Mutating a minibinder against citrate lyase acyl carrier protein

The target was citrate lyase acyl carrier protein from Enterobacterales, possibly one domain of it: MTIKKGHAGTLESNDIMIFVEEKSSGFGIQIELSSIVEAQFGNAIRRTLAEEAVKAGFPDIYIKAVDKGALDCTIRARMETAIERAVSAALEER

The starting binder had 65 residues: MSLSIEEKIERIDNAIFTLFDKYLEVIASGGSPTAKIIAKILEAAIIFADKVLRELEEEREREEQ

Predicted complex (target, then binder):
Amino acid sequence: MTIKKGHAGTLESNDIMIFVEEKSSGFGIQIELSSIVEAQFGNAIRRTLAEEAVKAGFPDIYIKAVDKGALDCTIRARMETAIERAVSAALEER
Amino acid sequence: MSLSIEEKIERIDNAIFTLFDKYLEVIASGGSPTAKIIAKILEAAIIFADKVLRELEEEREREEQ
């Protein structure tokens, strides 16, 4: 059984590195976040990641992210790309 | 040892996932001087491995043409 996983972004300043793995039905959206601005913006970052997952049709997904101060638009773009790569990787594997 | 481009990509991608998991573990363990050094080493390794992955993906694209 092929696991859909992908990643995008970098650990450079003003970027966010995001890894995603699709999970079985009932898992939900689980987010492991480390952010240099977690105290101020951690909940907003988690909300953005979850919104992108729902929008892409992945209600059961594990998200691991390390944020180095990315803007909201950057977070959305990286999450979208990580999901796209996860879908593409699953198709290529089998 | 001769690996196909697809095998190289898979191995690098898996290595990046493993390094990222370890990086998260190390930064969560606290700020000891040793942990900070290890975190920097892991960070550099992940950045380099991602560049290698991108180069391999470009090479694969050229071979498919």

The site was a face of the target's strands, including His7, Met17, Phe19, Lys64 and Val66, bordered by loops carrying Leu11 and Lys68. Two binder helices lay against it. All structures and binding effects were computed, not measured. Each mutant was compared with the parent, the best design up to that point, which stayed in place unless beaten.

Phe20Met + Asp21Pro + Leu24Met was predicted to bind worse, and could not be placed reliably. In the parent's first helix, Phe20 packed against target Met17, Phe19, Lys64, Ala65 and Val66, Asp21 formed a salt bridge with Lys64, and Leu24 rested on Lys64 and Val66. Proline removed that charge and may have distorted the helix.

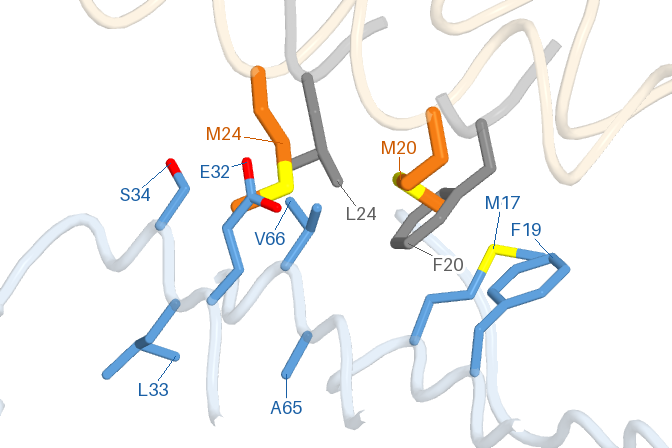
Phe20Met and Leu24Met near target Met17, Phe19 and Val66, with old side chains gray, new ones orange and target residues blue. The close-ups each come from a single predicted structure, whose polar contacts are dashed; a bond that most other predictions lack is treated as absent in the text.

Asp13Phe + Phe20Ala + Glu43Gln scored below the parent, with an uncertain pose. Asp13 had hydrogen-bonded to target His7, while Glu43, on the second helix, had packed on target Leu11 and paired with Lys68. Giving up that hydrogen bond, that ion pair and an aromatic ring together was plausibly too costly.

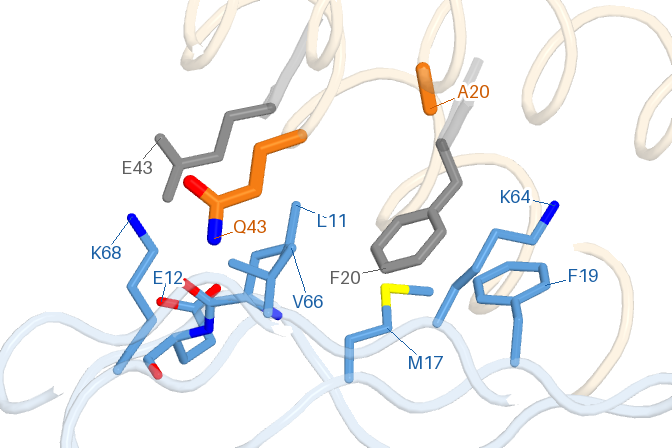
Phe20Ala and Glu43Gln, overlaid on the parent's pose, near target Leu11, Phe19 and Lys68.

The calculation disfavored Ile16Leu + Phe17Val + Phe20Trp and found no dependable placement. Ile16 had touched target His7 and Phe19, and binder Phe17 had touched Lys5 and Phe19. All the replacements were hydrophobic, so shape may have mattered, perhaps the bulk of tryptophan.

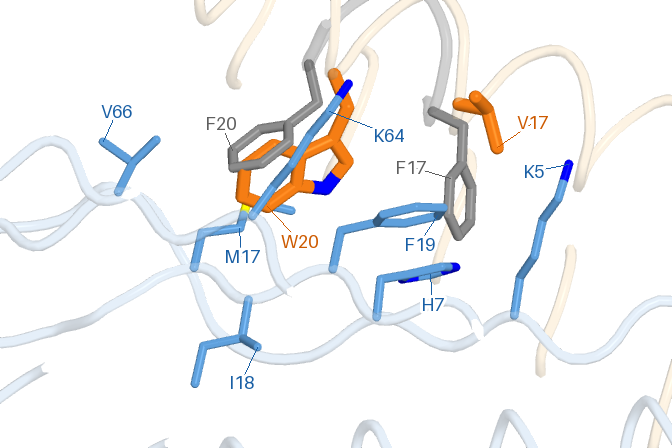
Phe20Trp and Phe17Val near target Lys5, Met17 and Phe19.

Leu3Ile + Phe20Glu + Glu43Lys was expected to reduce affinity sharply, and its pose was unresolved. Leu3, in a binder loop, had no lasting target contact. Likelier causes were a carboxylate on the nonpolar patch or the charge reversal beside target Lys68.

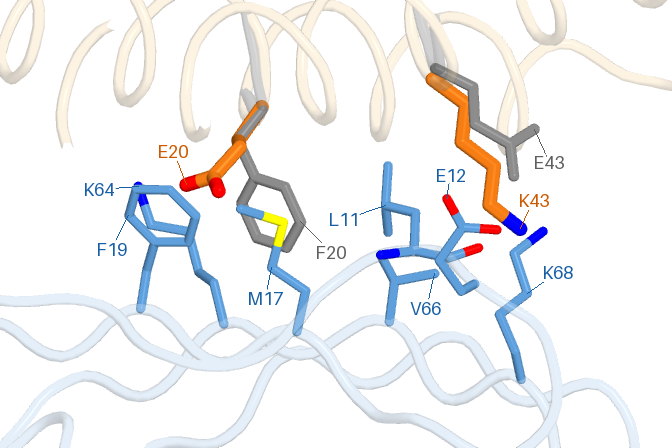
Phe20Glu and Glu43Lys, overlaid on the parent's pose, near target Met17, Phe19 and Lys68.

Phe20Lys + Ile27Ser + Glu43Met also scored far below the parent, without a trustworthy pose. Ile27 had only grazed target Ser34. Lysine at 20 would have put a positive charge on a hydrophobic surface near target Lys64, and methionine could not keep the salt bridge to Lys68.

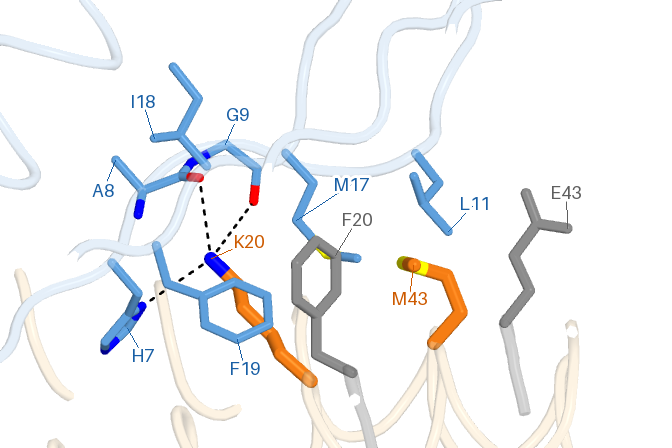
Phe20Lys and Glu43Met near target Leu11, Met17 and Phe19.

Phe20Asn + Asp21Lys + Tyr23Phe was expected to hurt, and the binder's position became unclear. Tyr23 had packed on target Leu11 and Val66 and hydrogen-bonded to Lys68. The mutant lacked that hydroxyl and the Phe20 ring, and set a like charge opposite Lys64. Any of these could have contributed.

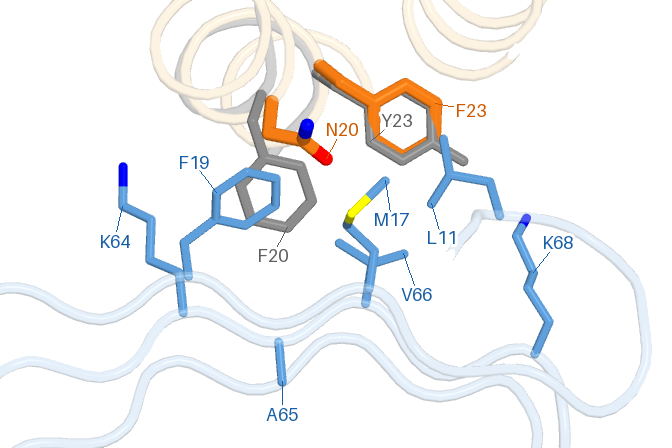
Phe20Asn and Tyr23Phe near target Phe19, Val66 and Lys68.

Leu24Phe + Glu43Gln + Arg54Tyr scored about level with the parent, which was retained. Phe24 kept leucine's contacts and reached target Glu32, Leu33 and Ser34, while binder Ile27 settled on Val66. Gln43 exchanged the Lys68 salt bridge for a hydrogen bond to the backbone of target Leu11. Tyr54 lost arginine's faint touch on target Thr10. Gains and losses may have cancelled.

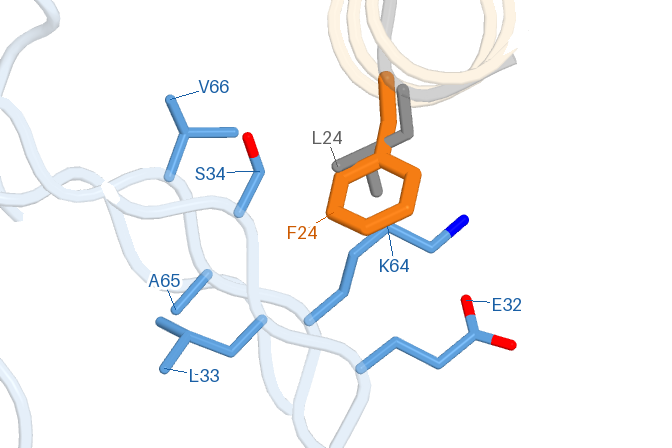
Leu24Phe near target Glu32, Ser34, Lys64 and Val66.

Phe17Ser was predicted to bind better and became the parent. The ring had packed on target Lys5 and Phe19, whereas serine merely brushed Phe19. On the second helix, Asp50 gained a hydrogen bond to target His7, Arg54 came near the like-charged target Arg85, and Ile47 left Leu11. Removing the ring may have let the binder seat differently, though the contacts did not clearly explain the gain.

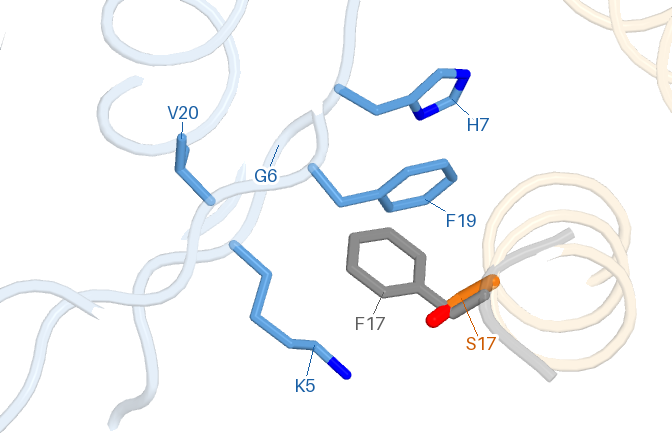
Phe17Ser near target Lys5, His7 and Phe19.

Glu43Arg + Ile46Val + Asp50Glu was strongly favored by the calculation, and all three changes were carried forward. Arg43 gave up the salt bridge but hydrogen-bonded to the backbone of target Leu11 and packed along Leu11 and Lys68, despite sharing the lysine's charge. Val46 kept isoleucine's contacts with target Leu11 and Met17, and Glu50 kept the His7 bond. Binder Ile47 now packed on Leu11 and Glu12, while Ile16 loosened from His7. A closer fit to the Leu11 loop was a plausible reason, but no change was isolated.

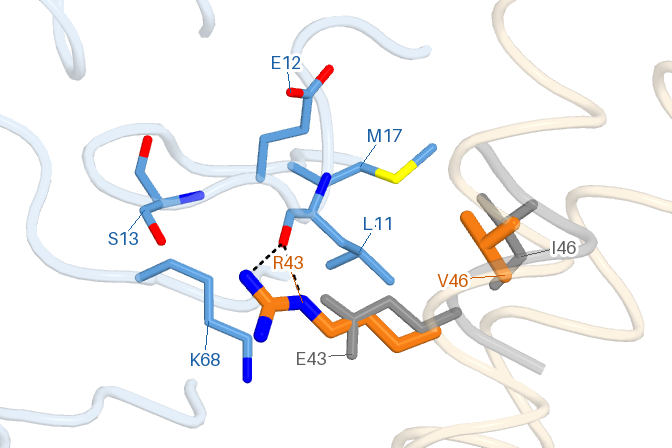
Glu43Arg and Ile46Val near target Leu11, Met17 and Lys68.

Against this new parent, Asp21Tyr + Ile27Ala + Arg43Ala was predicted to bind much worse, with no reliable pose. Tyrosine could not form the salt bridge to target Lys64, and alanine lacked arginine's reach to the Leu11 backbone. These losses probably outweighed trimming the peripheral Ile27.

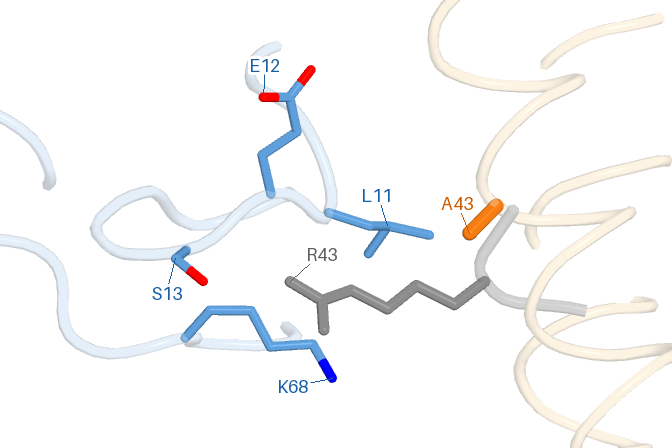
Arg43Ala near target Leu11, Glu12 and Lys68.

A large drop in affinity was expected for Asp13Glu + Phe20Ala + Arg43Lys, whose placement was doubtful. Two changes preserved charge, although their altered geometry could have upset the hydrogen bonds to target His7 and Leu11. Alanine would have left the patch beneath Phe20 largely uncovered.

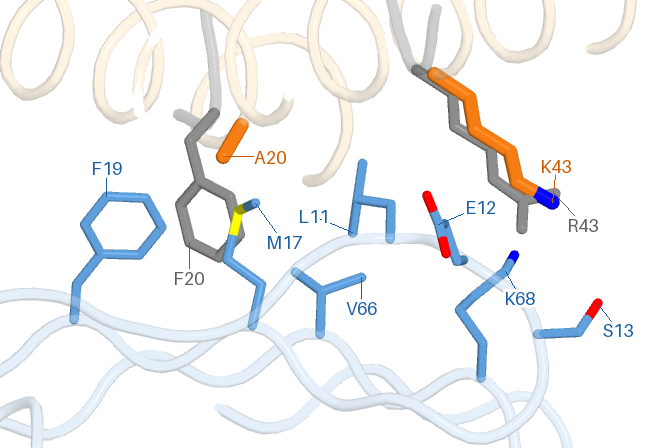
Phe20Ala and Arg43Lys near target Leu11, Phe19 and Lys68.

Phe20His + Ile27Tyr + Glu50Asp scored far below the parent and did not settle into a clear pose. Histidine kept a ring at 20, but a smaller, more polar one, and tyrosine added bulk near target Ser34. Aspartate at 50 had reached His7 before, so it was a less obvious suspect.

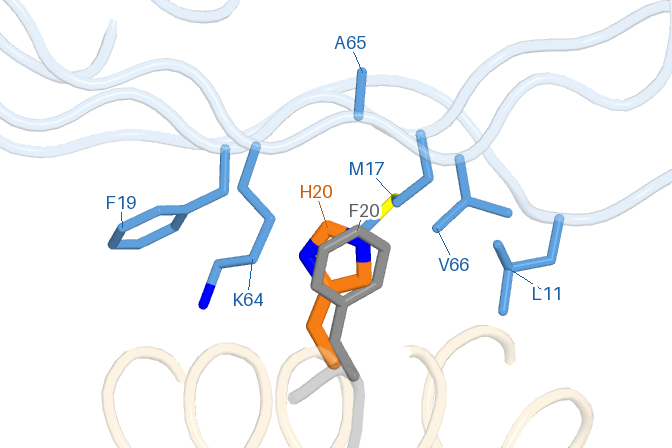
Phe20His near target Met17, Phe19 and Val66.

Phe20Leu + Leu24Ile + Arg43Ala was expected to hurt badly, and the modelled complex was unreliable. Positions 20 and 24 stayed hydrophobic but changed shape over target Lys64 and Val66. Loss of Arg43's hold on the Leu11 loop could equally have been responsible.

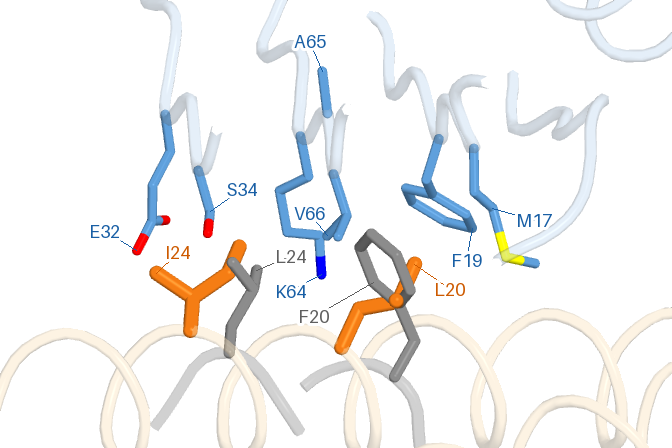
Phe20Leu and Leu24Ile near target Phe19, Lys64 and Val66.

The calculation heavily disfavored Asp13Ala + Glu50Arg + Arg54Met, leaving the pose undetermined. In the parent, all three residues hydrogen-bonded to target His7. The mutant probably dismantled this polar cluster, and may have put a new positive charge near target Arg85.

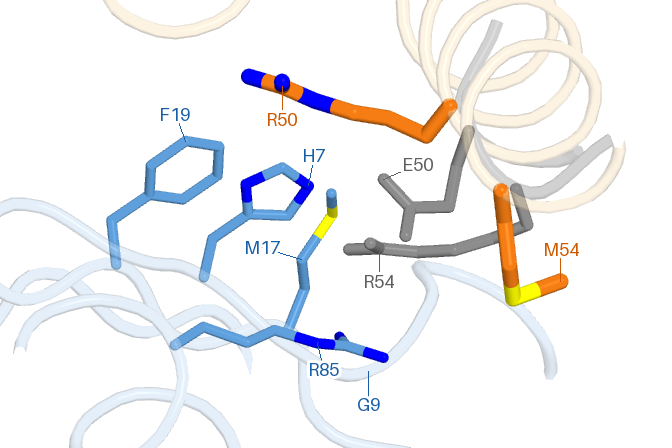
Glu50Arg and Arg54Met, overlaid on the parent's pose, near target His7, Met17 and Arg85.

Phe20Ile + Tyr23Met + Ile47Lys was predicted to bind far worse, with no convincing placement. It removed two rings and the tyrosine's hydrogen bond to target Lys68. It also introduced a charge where Ile47 had packed on Leu11 and Glu12, so both helices may have lost grip.

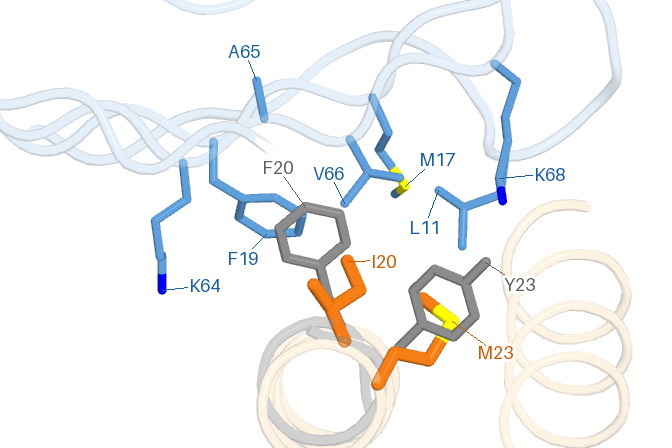
Phe20Ile and Tyr23Met, overlaid on the parent's pose, near target Leu11, Phe19 and Lys68.

Asp13Asn + Phe20Tyr + Leu24Phe was expected to reduce affinity greatly, and its pose was ambiguous. Phe24 had been tolerated in an earlier background. Suspicion therefore fell more on a hydroxyl added over the target's nonpolar patch, or on the charge removed beside His7.

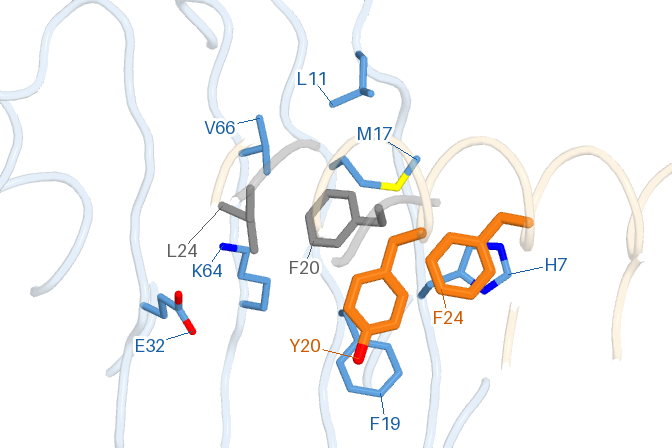
Phe20Tyr and Leu24Phe near target Met17, Phe19 and Val66.

Leu24Arg alone scored far below the parent. Like leucine, arginine packed on target Lys64 and Val66, and it added a salt bridge to Glu32 while bringing its charge close to Lys64. Binder Ile27 gained contact with Val66 and Glu50 with Met17, while Arg43 stopped packing on Lys68 and Arg54 moved away from Arg85. These shifts did not readily account for so large a drop.

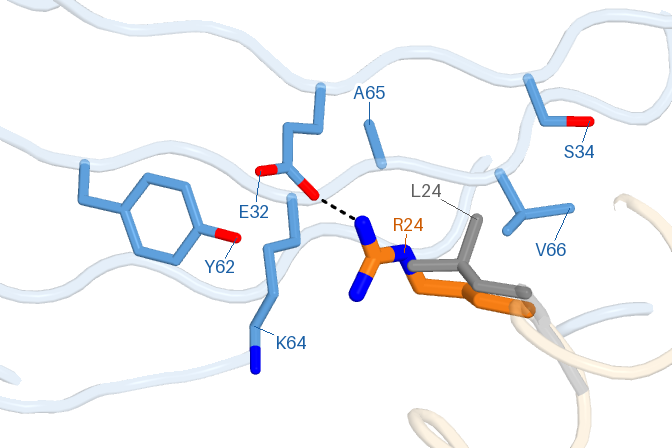
Leu24Arg near target Glu32, Lys64 and Val66.

Lys8Leu + Ile16Leu + Leu24Arg was expected to enhance affinity and replaced the parent. Arg24 made the same contacts as in the single mutant. Leu16 packed on target Met17 and Phe19, which isoleucine had only skimmed, and position 8 had no stable target contact before or after. Binder Glu50 traded its His7 bond for packing on Thr10 and Met17, and Tyr23 left Val66. The reversal thus depended on Lys8Leu, Ile16Leu or both. Fuller packing at 16 was an appealing explanation, but those two changes were not separated.

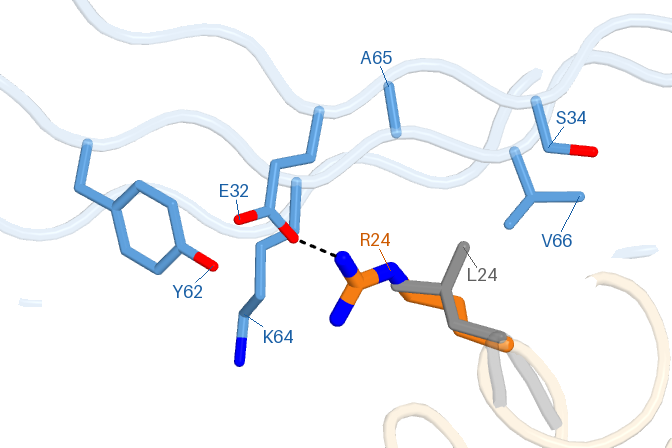
Leu24Arg beside target Glu32, Tyr62, Lys64 and Val66.

This was the best design overall, carrying Lys8Leu + Ile16Leu + Phe17Ser + Leu24Arg + Glu43Arg + Ile46Val + Asp50Glu. It had a confidently modelled interface and was predicted to bind far better than the start: MSLSIEELIERIDNALSTLFDKYREVIASGGSPTAKIIAKILRAAVIFAEKVLRELEEEREREEQ

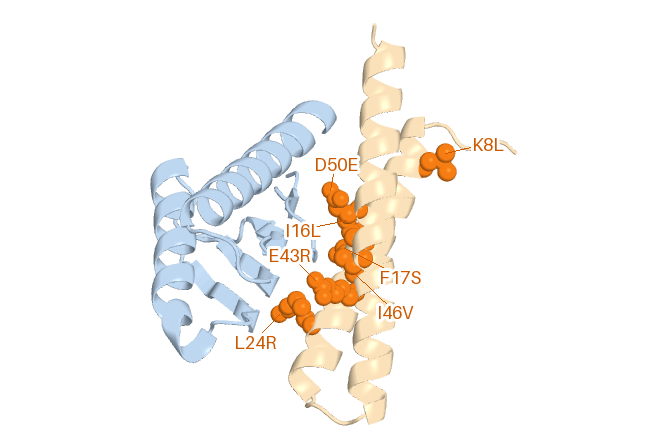
The final complex, with the target pale blue, the binder pale orange and side chains differing from the start as orange spheres.

The predictions favored a hydrophobic center with polar edges. On the first helix, that meant Phe20 over target Met17, Phe19 and Val66, Leu16 beside it, and a small serine in place of a ring at 17. Every mutant that replaced Phe20 scored lower, although each also carried other changes. On the second helix, the favored arrangement had aliphatic Val46 and Ile47 against target Leu11, with Arg43 long enough to hydrogen-bond to its backbone and Glu50 lying on Thr10 and Met17.

At the edges, the best design kept Asp13 and Arg54 on target His7, Asp21 paired with Lys64, and the Tyr23 hydroxyl on Lys68. Arg24 reached Glu32 but was favored only alongside the changes at 8 and 16. The calculations argued against replacing Phe20, shortening 43 to alanine or stripping the partners of His7, and against assuming that an extra salt bridge would help by itself.